Engineer: A phenylalanine on a helix sits at the heart of this site, on a mycothiol-dependent maleylpyruvate isomerase metal-binding domain-containing protein from Actinomycetes.

The target sequence is: MVDTHSRRPVEIWPLVHAERAALATDVMHLTDEQWSTRSLCSDLSVREVLAHLTAGANLNGLRWFAGVVRCRFDFDKQVAMRLAEQLGDAPAETLDRFRRAVASKSKPPLPVIAMLGETIVHGEDIRHPLGIRHDSPIATLTRIAEYYRSTDQVVVAKTRVKGLRLVATDGPFTSGEGPLVSGRTLALIMAMTGRTRFCDELHGDGVPTLRDRSPAHDTSTPK

The starting minibinder, 63 residues long, is: MKKFEKIDGKYKRKVISQGKEFELVVYLEKGKLKATLYLPDGELEIDDEEKIKRMVDVFEDFD

The two are predicted to dock like this:
């Protein structure tokens, strides 16, 4: 029996690794044009979003703090620096670096559940513009939906959905009270994390409110 | 700041990464929010409120 409220690292890392492996497979044969396609993540290309995921998988607390010092507390500068470190000379090297990081348990100073969320959300930032479908297990999606509704740490998701009643149509996730926002669990997650276009898949009187709260574009990872 | 200790009017929290200590100290100076980040071989002052809030979140959730 899977407890989707549990955030124990021993339960979450296998899910992170499975989602990374699935993403690596989905991008294995992209053309150069596809690698250069704009992702849903601000102004980043598909290639750059993959490099960003690799950067997070190769950081640890010490390197992250060293980067804070080096970048003089310009956090966006560190994100850009770490992305550049993982980009490589060509898309094939970008992919190879990500493949080597699939099984990594290294992370910036974030909980492991946040790494799962980053993999799934940024995975969709890559897949959606390319027309690639990926069906993460509903139990996995429910875990990250529960995480995002409870925190503003990685993204301002808790505040963004305050006062709204979220109801998944394909799983057990529900949250809050107020005007309804309903749809697929993944669409709820993407809207909660600021991807306004996913409001187009959602229904209910709360949708206009959620759309108005979501920043349309961000040049870094969702906050 | 649930995991910070309040000592002498300042909020403090230490974390350890790969055997090295880091400490964030948050305080008010003339009504303005300030922080000092103590590193193994130095220290940095932070007076930008958004940067301080981000660093507090990092220290709160540090494993």
């Amino acid at each position: 029996m899977v407890d989707t409220h549990s955030r124990r690292p021993v339960e979450i890392w296998p899910l992170v690794h499975a989602e990374r492996a699935a993403l690596a497979t989905d991008v294995m044969h992209l053309t150069d044009e596809q690698w250069s396609t704009r992702s849903l993540c601000s102004d980043l290309s598909v290639r750059e979003v993959l490099a960003h995921l690799t950067a997070g998988a190769n950081l640890n607390g010490l390197r992250w703090f060293a980067g804070v010092v080096r970048c003089r507390f310009d956090f966006d500068k560190q994100v850009a620096m770490r992305l550049a470190e993982q980009l490589g000379d060509a898309p094939a090297e970008t992919l190879d670096r990500f493949r080597r990081a699939v099984a990594s348990k290294s992370k910036p100073p974030l909980p492991v559940i946040a790494m799962l969320g980053e993999t799934i959300v940024h995975g969709e930032d890559i897949r959606h513009p390319l027309g690639i479908r990926h069906d993460s297990p509903i139990a996995t999606l429910t875990r990250i939906a529960e995480y995002y509704r409870s925190t503003d740490q990685v993204v301002v998701a808790k505040t963004r959905v305050k006062g709204l009643r979220l109801v998944a149509t394909d799983g057990p996730f529900t949250s809050g009270e107020g005007p309804l926002v309903s749809g697929r669990t993944l669409a709820l997650i993407m809207a909660m994390t600021g991807r306004t276009r996913f409001c187009d898949e959602l229904h209910g009187d709360g949708v206009p409110t959620l759309r108005d709260r979501s920043p349309a574009h961000d040049t870094s990872t969702p906050k | 700041m649930k995991k910070f200790e309040k000592i002498d009017g300042k909020y403090k929290r230490k974390v350890i990464s790969q055997g090295k200590e880091f400490e964030l100290v948050v305080y008010l100076e003339k009504g303005k929010l300030k922080a000092t980040l103590y590193l193994p071989d130095g220290e940095l002052e932070i007076d930008d409120e958004e940067k301080i809030k981000r660093m507090v979140d990092v220290f709160e959730d540090f494993d």

How do they meet?

Analyst: That phenylalanine is the target's F65, touched by binder residues F22, M55, V58, F59 and F62. The target's F73, on a loop, meets the binder's fourth and fifth strands and its helix. All structures and changes in binding here are computed, and none is measured. Each round mutates the best design so far, the template.

Engineer: What does V58I do, in the binder's helix?

Analyst: It ranks about the same, so the template stays. Isoleucine keeps valine's packing against the target's W64 and P109 but loses F65, and binder D61 loses its hydrogen bond to target Q153. The extra carbon brings no apparent benefit.

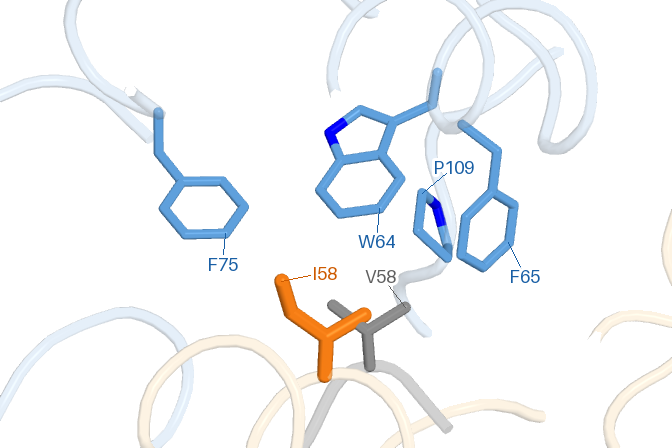
V58I beside W64, F65, F75 and P109, with the old side chain gray, the new one orange and target residues blue. Throughout, dashed lines are the polar contacts of just the one model drawn; the text follows the consensus of the predictions, so the two can differ.

Engineer: And L44Y+D61N, on the fifth strand and the helix?

Analyst: Predicted affinity rises sharply, and this becomes the template. Tyrosine lies against the target's V69 and F73, as leucine does, while N61 rests on target Q153 instead of hydrogen bonding to it. Binder L37 and L39 now reach target F65, and binder Q18 replaces S17 in bonding to the backbone of target L62, although binder D63 loses its salt bridge to target K107. An aromatic ring may suit F73, but neither mutation can be credited alone.

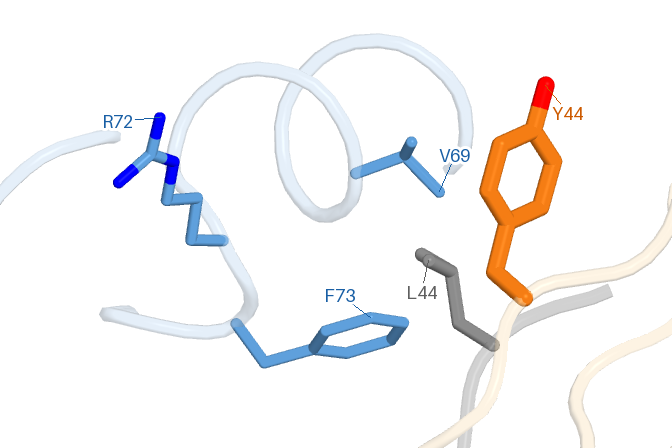
L44Y with the target's V69, R72 and F73.

Engineer: How about K51Y+N61Q, both in the helix?

Analyst: The pair ranks far worse. In the template, K51 hydrogen bonds to the backbone of target R72 and touches F73, while N61 meets target Q153. The variant cannot be placed reliably, so there are no new contacts to explain the loss.

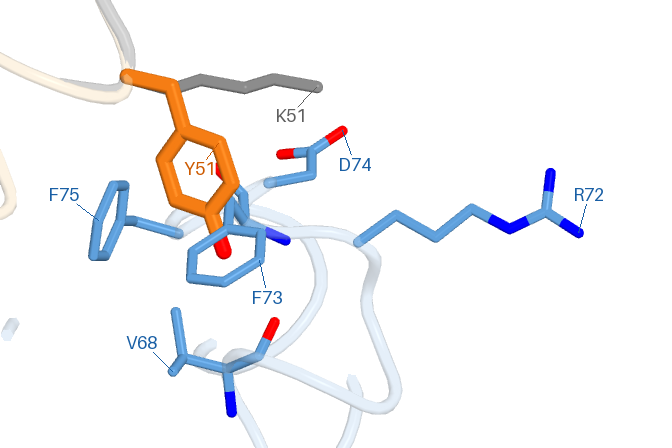
K51Y laid onto the template's pose, near target V68, R72, F73, D74 and F75.

Engineer: What about S17Q+L37Q, on the second and fourth strands?

Analyst: Predicted affinity falls steeply, with no dependable pose. S17 only grazes the target's G61 and L62, whereas L37 contacts both F65 and F73. A polar amide against those rings is a plausible cost, though S17Q may contribute.

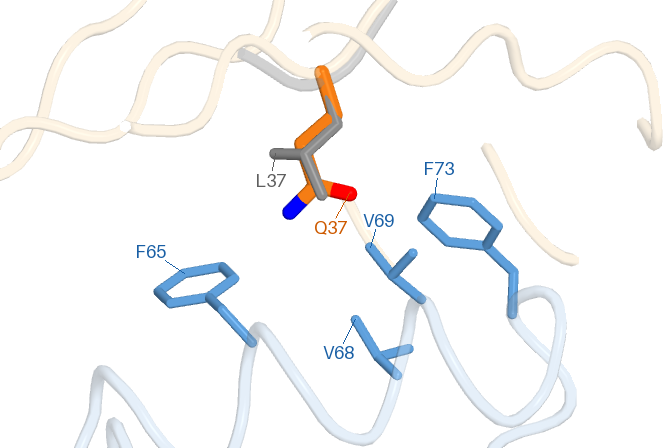
L37Q overlaid on the template's pose, with target F65, V68, V69 and F73.

Engineer: And Q18S+K51E, in a loop and the helix?

Analyst: That ranks far worse. Serine hardly reaches target N60 and loses glutamine's bond to the L62 backbone. Glutamate still touches target F73 but loses lysine's bond to the R72 backbone, as expected of a carboxylate with no hydrogen to donate. Binder Y44 also comes off target F73, and binder F62 off target F65. Either mutation could be responsible.

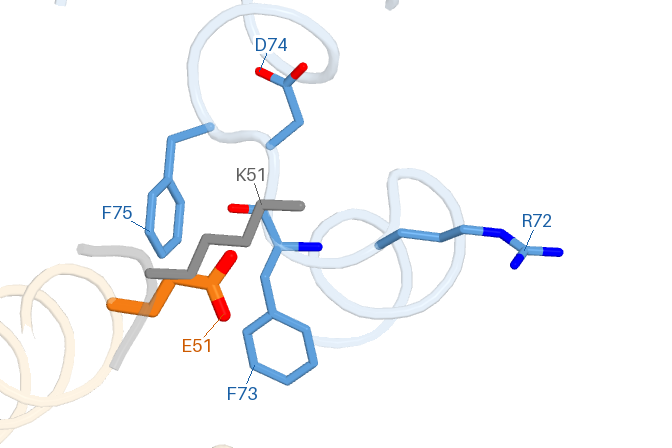
K51E beside target R72, F73, D74 and F75.

Engineer: What happens with I46L+D63R, on the fifth strand and at the C-terminus?

Analyst: There is a large fall in predicted affinity. Leucine keeps isoleucine's contact with target F73. D63 bonds through its backbone to target K107 and rests on P111, but arginine only brushes K107, perhaps repelled by its positive charge. Binder K51 also loses its bond to target R72. The mutations' effects cannot be separated.

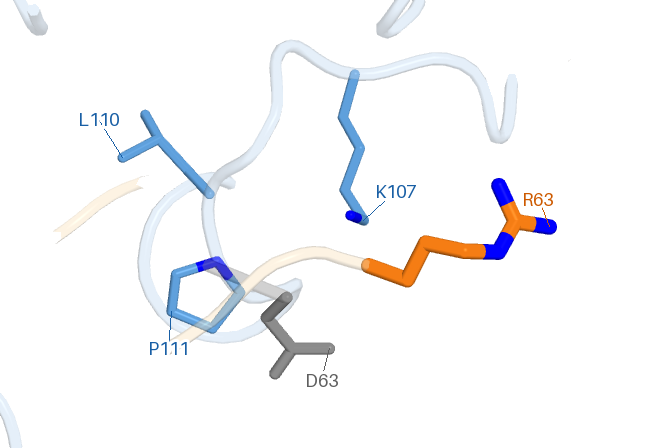
D63R with target K107, L110 and P111.

Engineer: How does L37I fare, on the fourth strand?

Analyst: It ranks worse. Both isomers touch the target's F65 and F73, and binder S17 even gains a bond to the backbone of target G61. The contacts do not explain the drop; branching nearer the backbone may fit less well.

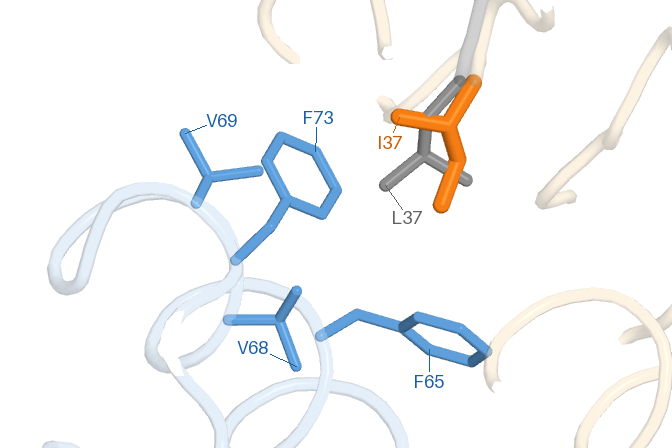
L37I among target F65, V68, V69 and F73.

Engineer: And I46H, on the fifth strand?

Analyst: Predicted affinity falls a long way. Isoleucine sits against target F73, while the histidine variant has no trustworthy placement. That ring may prefer an aliphatic partner here to a polar imidazole.

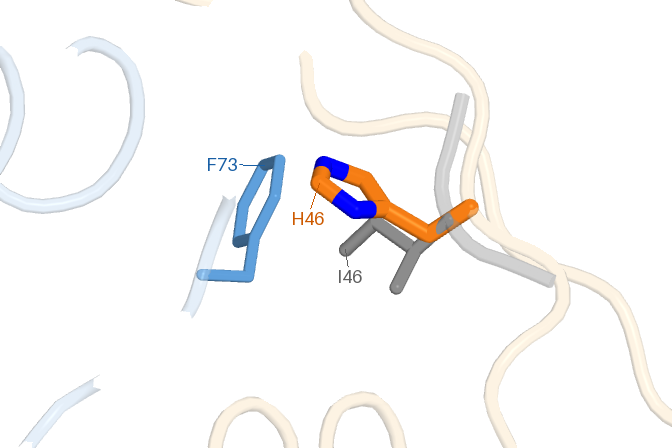
I46H superimposed on the template's pose, beside target F73.

Engineer: What does L39W do, on the fourth strand?

Analyst: It ranks far worse. Leucine touches the target's F65 and V69, but tryptophan keeps only V69, which binder Y44 no longer reaches. Binder V15 picks up target F65, apparently without compensating. The indole may crowd its neighbours.

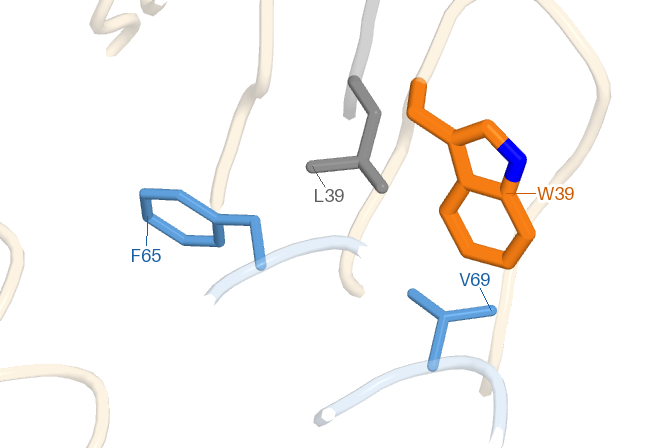
L39W with target F65 and V69.

Engineer: What does F22V do, on the third strand?

Analyst: It ranks better and joins L44Y+D61N in the template. Valine keeps the contact with target F65 and gives up L62. Binder S17 now rests on L62, and binder Q18 adds hydrogen bonds to target N60 and the G61 backbone. Removing the ring may let that binder loop settle closer.

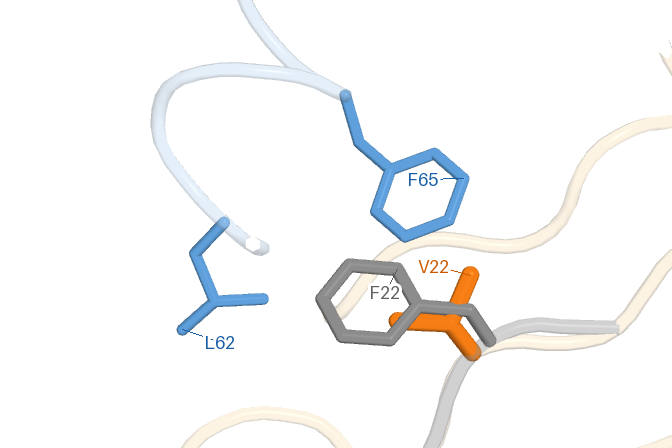
F22V with target L62 and F65.

Engineer: And D57N, in the helix?

Analyst: Predicted affinity is essentially unchanged, so D57 stays. Aspartate just skims target Q153, whereas asparagine hydrogen bonds to its backbone. Such a bond may merely replace one to water.

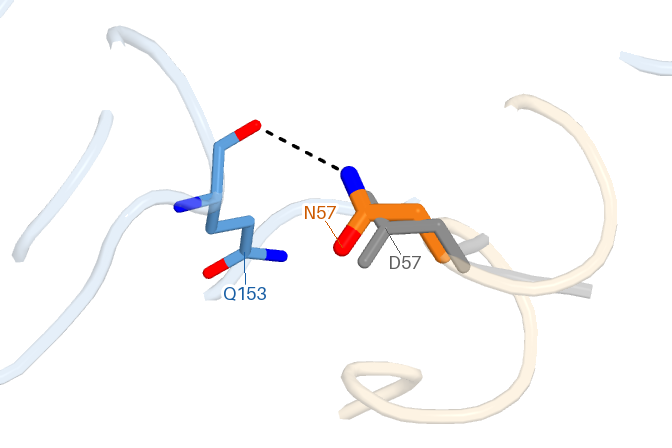
D57N beside target Q153.

Engineer: How about L37S+Y44I, on the fourth and fifth strands?

Analyst: This round ranks far worse and yields no reliable pose. In the template, L37 covers the target's F65 and F73, and Y44 its V69 and F73. Shrinking both probably strips packing from this hydrophobic patch, though their shares are unknown.

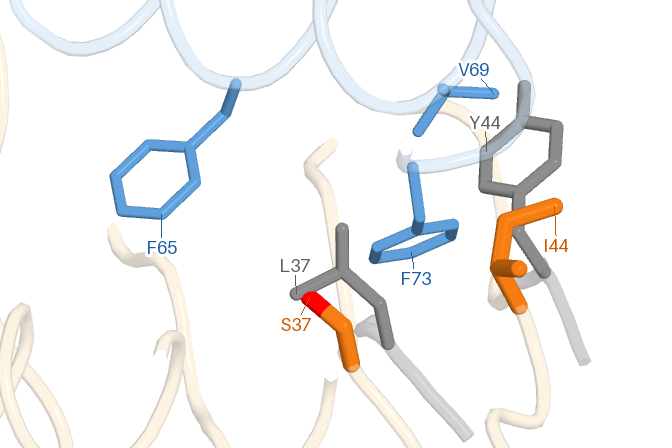
L37S+Y44I with target F65, V69 and F73.

Engineer: What about Q18I, in the loop after the second strand?

Analyst: Predicted affinity falls sharply. Glutamine hydrogen bonds to the target's N60 and the backbone of G61 and L62. Isoleucine's side chain cannot do this and lies against target F65 instead, while binder S17 and K20 lose L62. The loop seems to need a polar anchor.

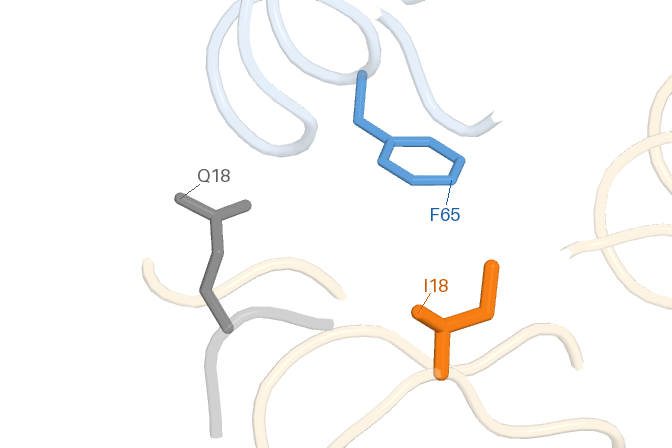
Q18I near target F65, with the old binder laid onto the new pose.

Engineer: And V22M+I46A, on the third and fifth strands?

Analyst: Together they rank far worse. Methionine extends beyond target F65 to G61 and L62, and binder Q18 loses its hydrogen bonds there, consistent with bulk at position 22 obstructing the loop. Alanine still touches target F73 but offers less surface, so it may share the blame.

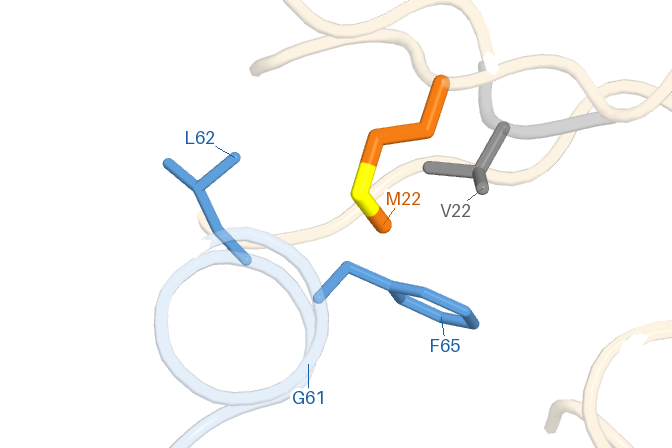
V22M with target G61, L62 and F65.

Engineer: What comes of V22E+D57E, on the third strand and the helix?

Analyst: Predicted affinity falls heavily, and the pose is uncertain. Replacing valine with a charge beside target F65 seems costlier than lengthening D57, which scarcely meets target Q153, but this round isolates neither.

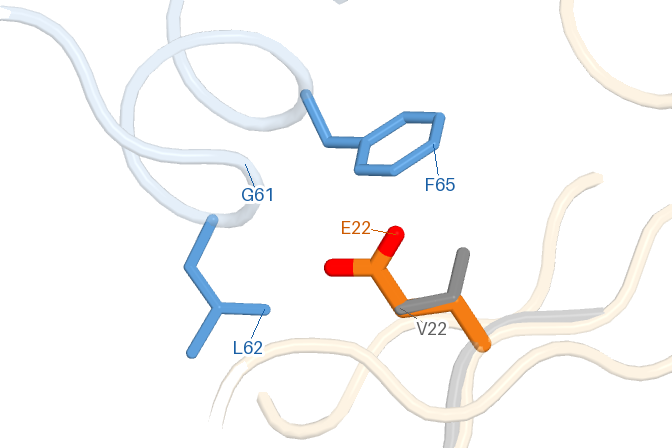
V22E placed on the template's pose, near target G61, L62 and F65.

Engineer: And Q18D+R54K, in the loop and the helix?

Analyst: The ranking holds about level, and the template is kept. Aspartate loses the hydrogen bond to target N60 but retains those to the G61 and L62 backbone, suggesting that these matter more. Lysine rests on target F75 as arginine does, without the close approach to the like charge of target K223. The mutations could also offset each other.

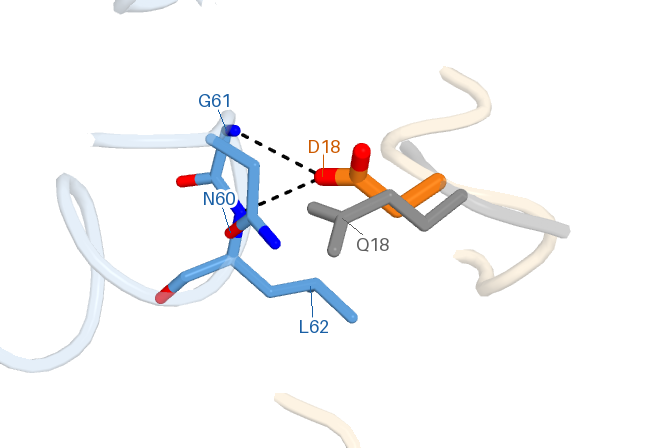
Q18D beside target N60, G61 and L62.

Engineer: How does D63N fare, at the C-terminus?

Analyst: Predicted affinity hardly moves, so D63 remains. Asparagine keeps the backbone bond to target K107 and the contact with P111, adding a bond between its backbone and that of target L110. The side chain's negative charge appears dispensable.

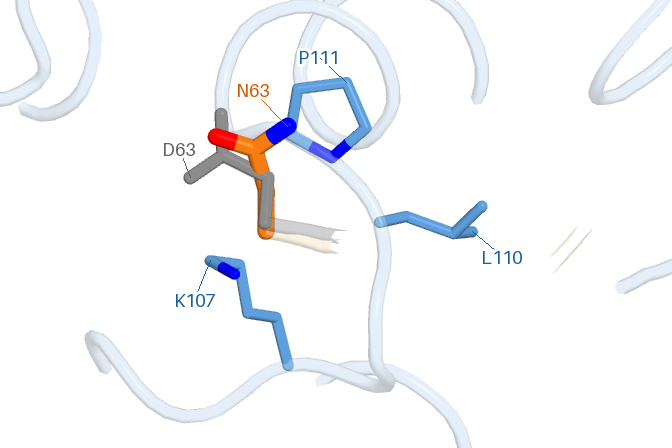
D63N with target K107, L110 and P111.

Engineer: What about P40W, in the loop after the fourth strand?

Analyst: It ranks about the same and is not carried forward. Tryptophan keeps proline's contact with target L62 and adds F65. Meanwhile binder S17 loses target L62, Q18 its bond to target N60, and V58 its contact with target F75, so gains and losses may cancel.

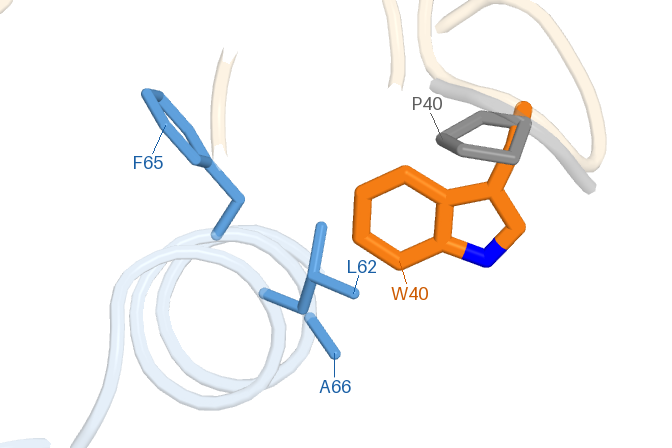
P40W near target L62, F65 and A66.

Engineer: Which design ranks best overall?

Analyst: The one carrying F22V+L44Y+D61N, which ranks far better than the start and has a confidently predicted interface.

Its sequence is: MKKFEKIDGKYKRKVISQGKEVELVVYLEKGKLKATLYLPDGEYEIDDEEKIKRMVDVFENFD

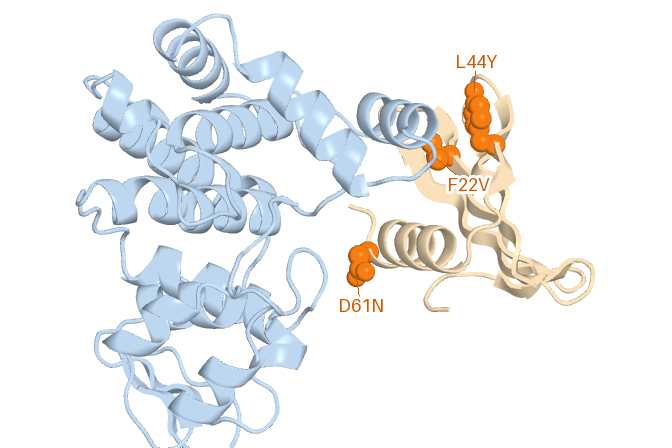
The whole final complex, with the target pale blue, the binder pale orange and side chains that differ from the start as orange spheres.

Engineer: So what does this target want from a binder?

Analyst: The predictions favor a closely fitted hydrophobic surface over the target's F65, V69 and F73. On the binder's strands, that means leucine at 37 and 39, isoleucine at 46, a small valine at 22, and tyrosine at 44, whose support comes only together with N61. Binder M55, V58, F59 and F62 complete the cover of F65, though of these only V58 is varied.

Around that patch, the predictions favor hydrogen bonds to the target's backbone: glutamine, or possibly aspartate, at binder position 18 for G61 and L62, and probably lysine at 51 for R72. They disfavor isoleucine at 18 or 37, tryptophan at 39 and histidine at 46. Paired mutations also caution against polar or charged side chains at 22 and 37, and arginine at 63. Extra contacts at 40, 57 and 63 bring no predicted gain, so preserving the central packing and its polar anchors comes first.